The target is a protein-tyrosine-phosphatase from Hyphomicrobiales.

Target sequence: MKTVLFLCTGNYYRSRFAEQVFDDRAARLSVPWRATSRALSLERGSGNVGPISRFAADALRRMGLEPSSRLPQQATTADLQRADLVVALKDAEHRPLLAERFSAWSAEHLADVVFWDVDDIDVLDPASALSRIEANVGALCETLRIAPHDRT

Starting minibinder sequence: MSKLEKKIKEVEELAENIIKDAGEDFKEIISIIKNPDKFKSKKSFEQVLIDLVEGTILDLKQWINSLFKKIEAVIKAAQ

Backbone model:
């Protein structure tokens, strides 16, 4: 079972939605991958209350999924080392955070990170952001489904 | 359920989640401590462990702050 790690700044909204949608879609498509998610800079989410953004929770429920009660978690080097694929939700926002906070890991692996273009709520409305995440997750699952099996 | 009762329930649920998730963070730290020979070097072991401890500290700070905000909402609802 391979692991994709989704990263956003606070692990409260974008990466939480991506995680649960990925697990649902990968299961439906019999793709042998599982998702997890972490915050690149959890302290920047000091205003976040509860386990998950109401926007993400509402969207998950509309999809028939139960929002996770897991609390936002700070990424560690161990999380990055365990992941088979790392996906960061917004290049301009998350590339500098990865390089700064995880400089040793980034020196070796930053070129392998998949960067998406999903802005936080201060720039992009939730309906648009969540729709983009759902589409990107779908495309990722399809890519992983047709990948050669000898890519272990 | 009244507004006050709902907010009290939210505090209870958040506290239970904090206990559960903190337990998982501590278990990971303990797992690393018990297996130092799984690391290529002492320096690598120390860096991973320090990073896990710092991550746990950040998690707990955020989670407890979130609980405090929920408790403030209870206090306001009780007034």
């Amino acid at each position: 079972m391979k692991t994709v790690l989704f990263l956003c700044t606070g692990n409260y909204y974008r990466s939480r939605f991506a995680e649960q949608v990925f697990d649902d879609r990968a299961a439906r498509l019999s793709v042998p991958w599982r998702a997890t998610s972490r915050a690149l800079s959890l302290e920047r989410g000091s205003g976040n209350v509860g386990p998950i953004s109401r926007f993400a929770a509402d969207a998950l429920r509309r999809m028939g999924l139960e929002p996770s009660s897991r609390l936002p978690q700070q990424a560690t080097t161990a999380d990055l080392q365990r992941a088979d694929l790392v996906v960061a939700l917004k290049d301009a926002e998350h590339r500098p955070l990865l390089a700064e906070r995880f400089s040793a890991w980034s020196a070796e692996h930053l070129a392998d990170v998949v960067f998406w273009d999903v802005d936080d709520i201060d720039v992009l409305d939730p309906a648009s952001a969540l729709s983009r995440i759902e589409a990107n997750v779908g495309a990722l699952c399809e890519t992983l489904r047709i990948a050669p099996h000898d890519r272990t | 359920m009244s507004k006050l009762e709902k907010k009290i329930k939210e505090v209870e649920e958040l506290a239970e989640n904090i206990i559960k998730d903190a337990g998982e963070d501590f278990k990971e730290i303990i797992s690393i401590i018990k297996n130092p020979d799984k690391f290529k070097s002492k320096k690598s072991f120390e860096q991973v462990l320090i990073d896990l401890v710092e991550g746990t500290i950040l998690d707990l700070k955020q989670w407890i702050n979130s609980l405090f905000k929920k408790i403030e909402a209870v206090i306001k609802a009780a007034q």

All structures and binding effects described here were predicted by computation, and none is an experimental result.

## Trial 1: S66G

The binder mutation S66G ranked better than the starting design and became the current lead. In helix 2, S66 had hydrogen-bonded to the backbone of target G50, whereas glycine only grazed target V49. Binder L58 gained contact with target L42, while binder Q62 and N65 lost backbone hydrogen bonds. Removing the side chain may have let the helix settle differently against this loop.

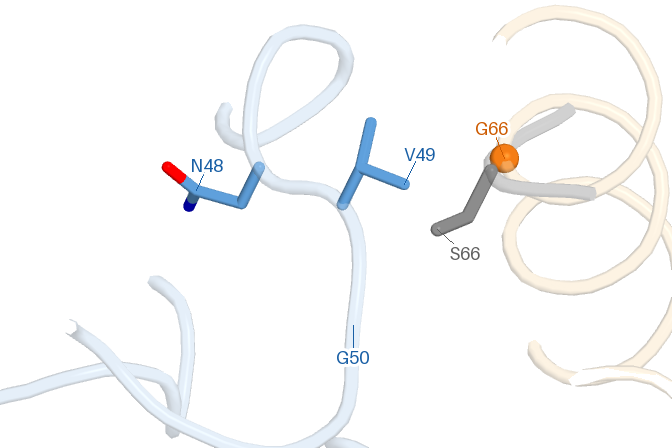
S66G beside target N48, V49 and G50, with the old side chain gray, the new one orange and target residues blue. Here and below, any dashes link polar atoms that lie close in one sampled model; the description keeps to bonds found in a majority of the models.

## Trial 2: K6R and L52E

K6R with L52E was predicted to improve binding, and both were carried forward. Position 6 made no steady target contact. In helix 2, L52 had only brushed target T76, but glutamate packed against it and formed a hydrogen bond, and binder V48 reached target A78. A carboxylate suits a threonine hydroxyl, making L52E the likelier contributor, although it was not tested alone.

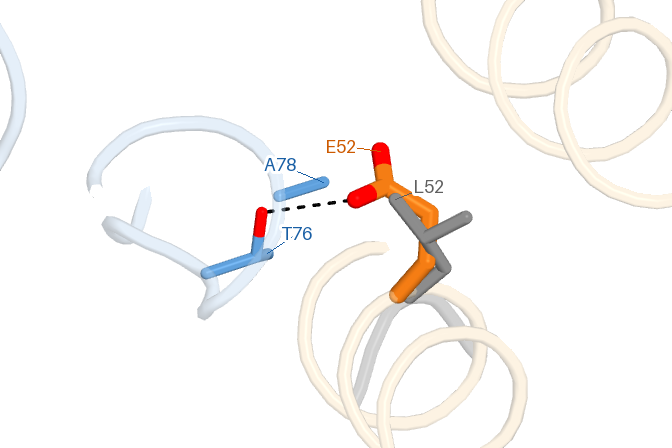
L52E with target T76 and A78.

## Trial 3: E28D, V48T, E52L and W63Y

Together, E28D, V48T, E52L and W63Y ranked far worse than the current lead. No reliable complex was predicted. Previously, binder E28 had formed a salt bridge with target R82, V48 had rested on target T77 and A78, E52 had bonded to target T76, and W63 had engaged target L71 to Q73. Any of these could have mattered.

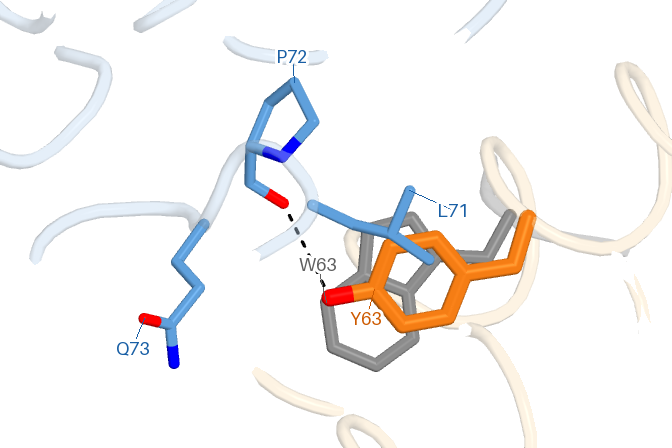
W63Y with target L71, P72 and Q73.

## Trial 4: Q62H

Q62H left the ranking about the same and was not kept. In helix 2, glutamine had packed against target L42 and E43. Histidine retained L42 and hydrogen-bonded to the backbone of target N48, but binder L58 and W63 lost some packing. Gains and losses may have cancelled.

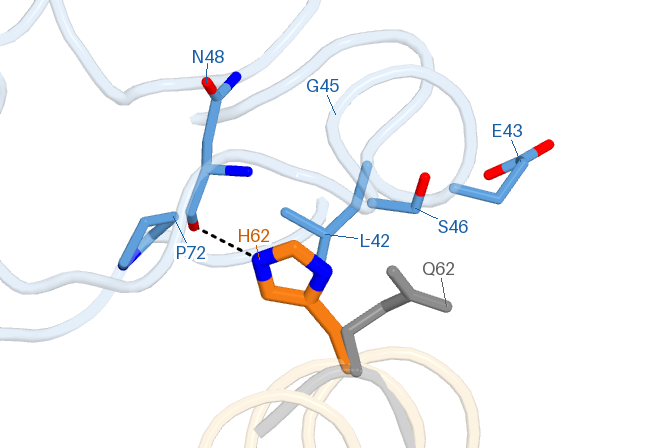
Q62H among target L42, E43, G45, S46, N48 and P72.

## Trial 5: N17Q, E28Y, V48I and D51V

The calculation strongly disfavored N17Q, E28Y, V48I and D51V as a set. The binder could not be placed with confidence. Tyrosine could not reproduce the salt bridge to target R82, nor valine the side-chain hydrogen bond to target T77, but the effects could not be separated.

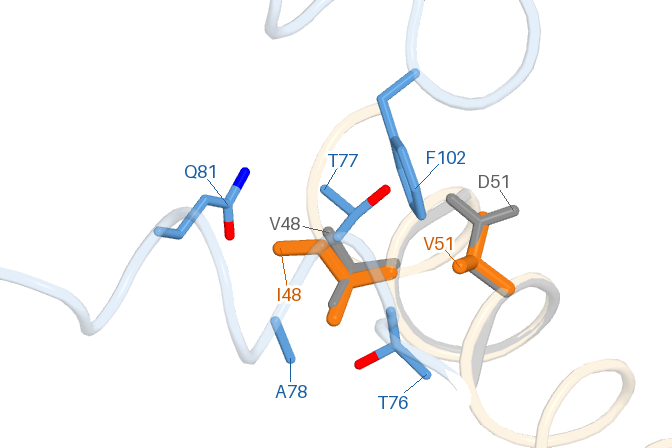
D51V and V48I, overlaid on the earlier pose, with target T76, T77, A78, Q81 and F102.

## Trial 6: K7R

K7R made no appreciable difference to the ranking and was dropped. Neither side chain at this helix 1 position touched the target steadily, and the positive charge was conserved.

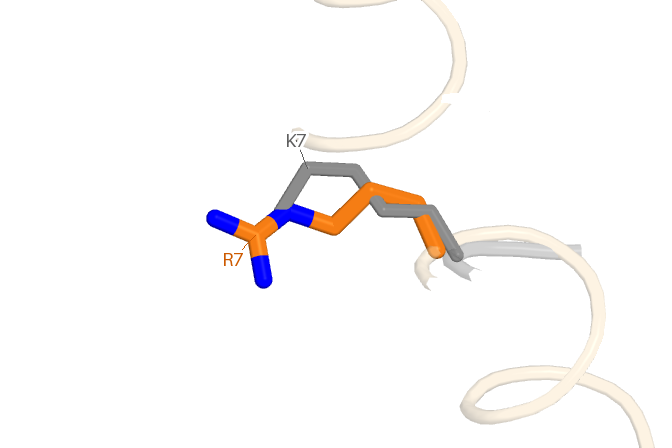
K7R, with no target residue near enough to draw.

## Trial 7: Q62D

Q62D was predicted to impair binding severely. It yielded no dependable bound structure. Aspartate would put a negative charge near target E43, so repulsion could explain why it fared poorly where glutamine and histidine, both usually neutral, were tolerated.

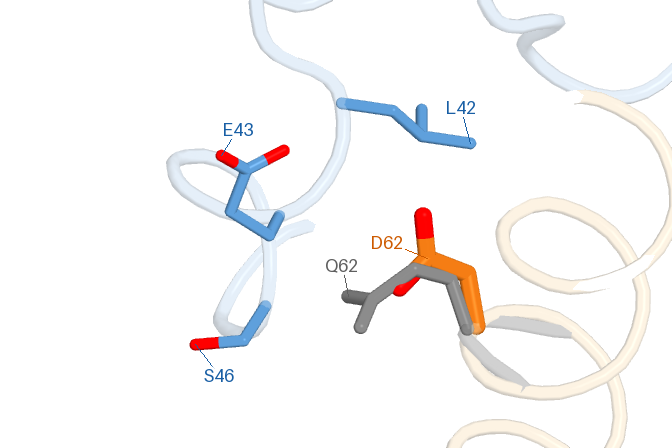
Q62D, overlaid on the earlier pose, with target L42, E43 and S46.

## Trial 8: K70L

With K70L, the design ranked level with the current lead, which stayed in place. Lysine and leucine in helix 2 both packed against target V49, suggesting that this contact needed a hydrocarbon surface more than a charge.

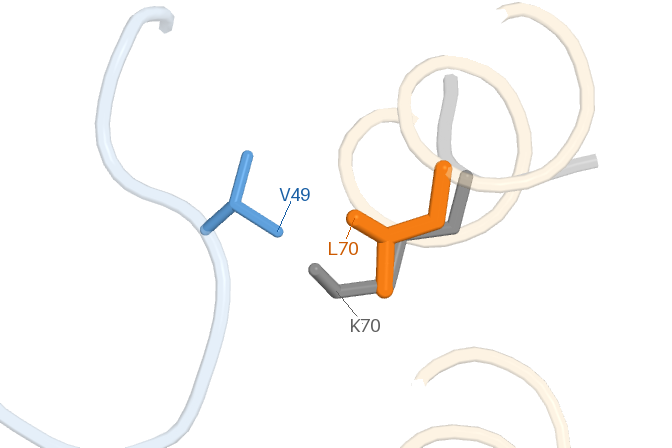
K70L with target V49.

## Trial 9: F39K

F39K ranked far worse. In the binder's loop, phenylalanine had only skimmed target Q81, and lysine made no steady contact. Yet the binder shifted, and its W63 lost packing with target Q73. So faint a contact hardly explains the result; the ring may have supported the binder's own shape.

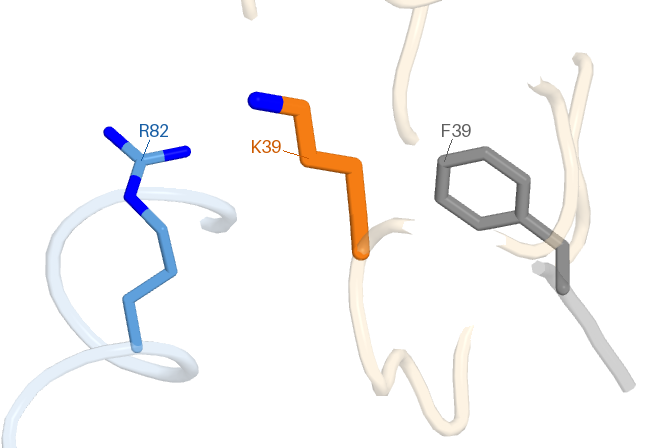
F39K near target R82, with the old binder overlaid on the new pose.

## Trial 10: K20S, D21T, Q62H and A73E

The calculation favored K20S, D21T, Q62H and A73E together, making this the current lead. Binder positions 20 and 73 had no steady target contact. In helix 1, T21 kept aspartate's hydrogen bond to the backbone of target L71 and traded packing on target R70 for Q73. Binder H62 bonded to the backbone of target N48, and binder N17 reached target S69. Since Q62H alone had changed little, the gain probably involved the other mutations.

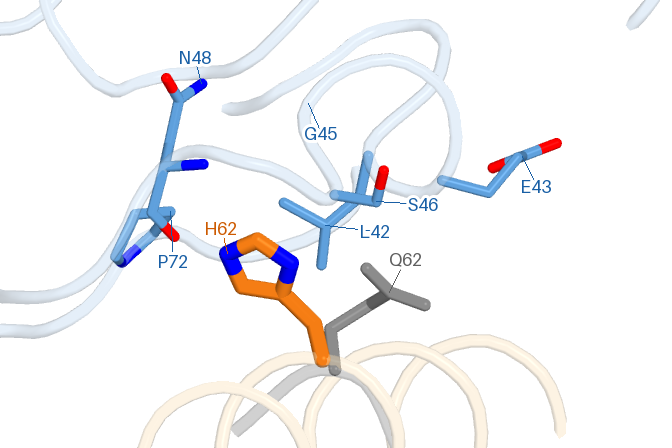
Q62H with target L42, E43, G45, S46, N48 and P72.

## Trial 11: T21N, F39Y, D51Y and W63I

Combining T21N, F39Y, D51Y and W63I was predicted to impair binding greatly. The placement of the binder became uncertain. Isoleucine lacks the ring NH with which tryptophan probably bonded to the backbone of target P72, and tyrosine is much bulkier than the aspartate beside target T77. Neither explanation was isolated.

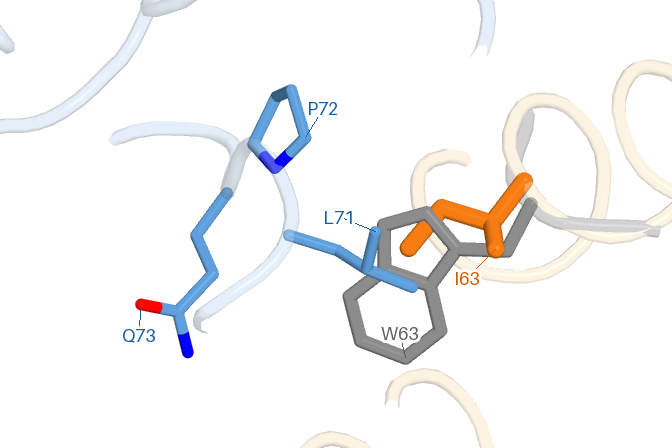
W63I, overlaid on the earlier pose, with target L71, P72 and Q73.

## Trial 12: D25I, E28F, D51E and L58I

The set D25I, E28F, D51E and L58I ranked worse. Binder E51 still bonded to target T77, and I58 added target L42 to its contact with Q74. In helix 1, however, the hydrogen bond to target Q73 and the salt bridge to target R82 gave way to simple packing. Hydrophobic side chains may have been poor partners for these polar residues.

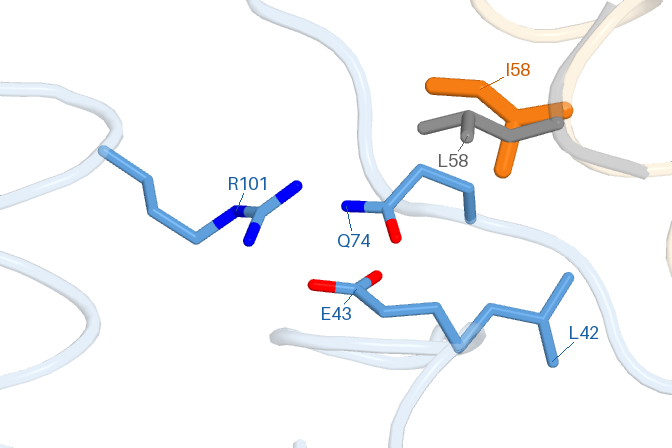
L58I with target L42, E43, Q74 and R101.

## Trial 13: N17V

N17V was disfavored by the calculation. Like asparagine, valine packed against target S69 and L71, but binder L14 lost contact with L71. Branching close to the backbone may have disturbed the seating of helix 1.

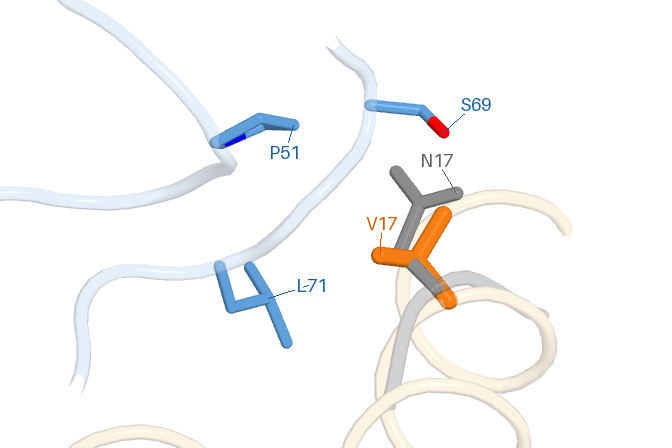
N17V with target P51, S69 and L71.

## Trial 14: D59L and H62F

Pairing D59L with H62F ranked far worse. Both mutations removed hydrogen bonds to the target backbone, at Q74 and N48 respectively. Phenylalanine spread across target L42, E43, G45 and S46, while binder K69 and K70 lost their hold on that loop. The extra packing apparently could not replace the polar contacts.

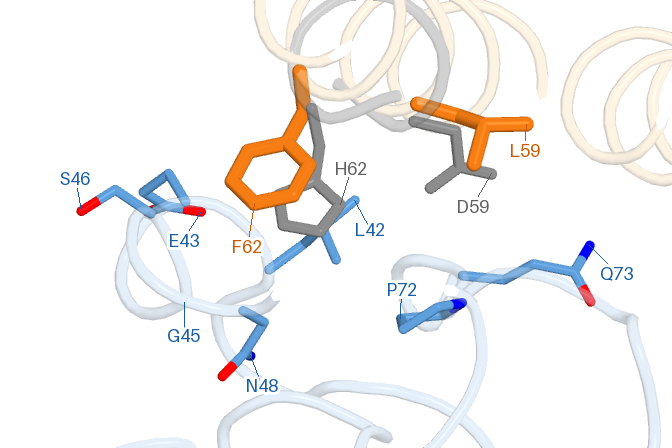
H62F and D59L with target L42, E43, G45, S46, N48, P72 and Q73.

## Trial 15: L14F, E52D, D59E and K70H

L14F, E52D, D59E and K70H were together strongly disfavored. Binder D52 and E59 preserved their predecessors' hydrogen bonds, and F14 reached target G50, but H70 only grazed target V49. Binder T21 and D25 lost their bonds to target L71 and Q73, perhaps because the larger side chains displaced helix 1.

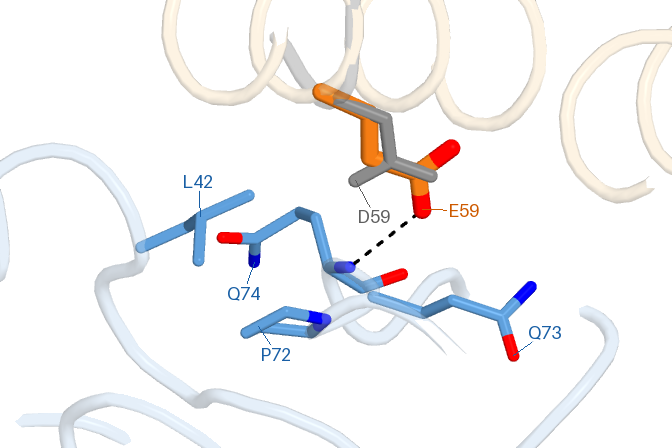
D59E with target L42, P72, Q73 and Q74.

## Trial 16: N17I, D25N, E28R and E52D

With N17I, D25N, E28R and E52D, the design ranked far worse. Binder N25 still bonded to target Q73, but R28 gave up the salt bridge and sat near the like-charged target R38. The shorter D52 lost its bond to target T76. As with valine at position 17, binder L14 left target L71. Each loss may have contributed.

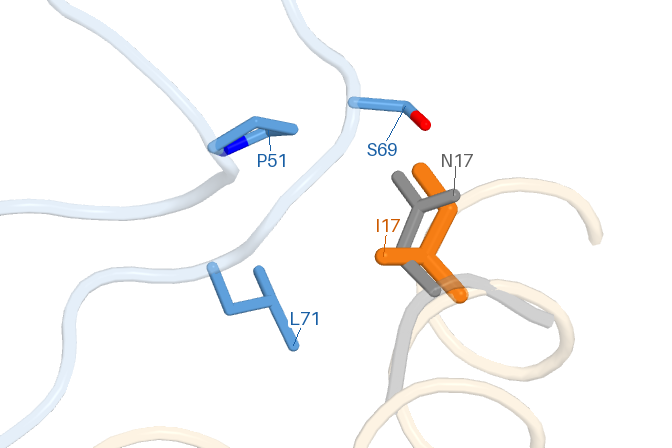
N17I with target P51, S69 and L71.

## What the predictions favor

The best design came from trial 10 and ranked far better than the start, with a confidently predicted interface. It carried K6R, K20S, D21T, L52E, Q62H, S66G and A73E.

Final sequence: MSKLERKIKEVEELAENIISTAGEDFKEIISIIKNPDKFKSKKSFEQVLIDEVEGTILDLKHWINGLFKKIEEVIKAAQ

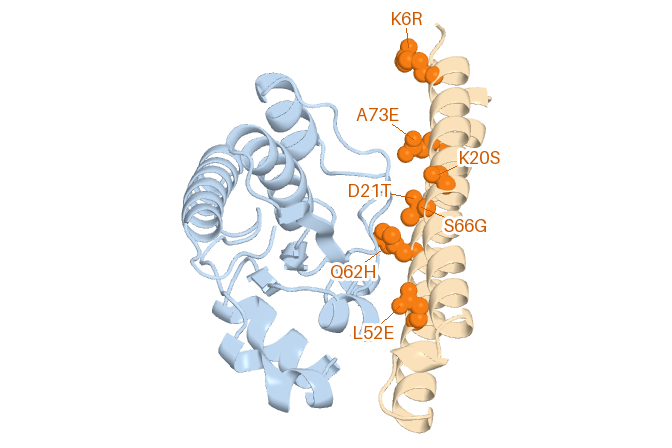
The final complex, with the target pale blue, the binder pale orange and side chains changed from the start as orange spheres.

The predictions favor covering target L71 with binder L14, N17, I18, T21 and W63, with the tryptophan also bonding to the backbone of target P72. Beside that patch, they favor polar partners: binder D25 for target Q73, E28 for R82, D51 for T77, E52 for T76 and D59 for the Q74 backbone. Support for most of these comes from contacts and combined mutations.

Along the target's G45 to G50 loop, they favor glutamine or histidine at binder position 62, glycine at 66, and lysine or leucine at 70. They argue against aspartate at 62, valine at 17 and lysine in place of F39 and, less directly, against a positive charge at 28 or trading hydrogen bonds for hydrophobic bulk.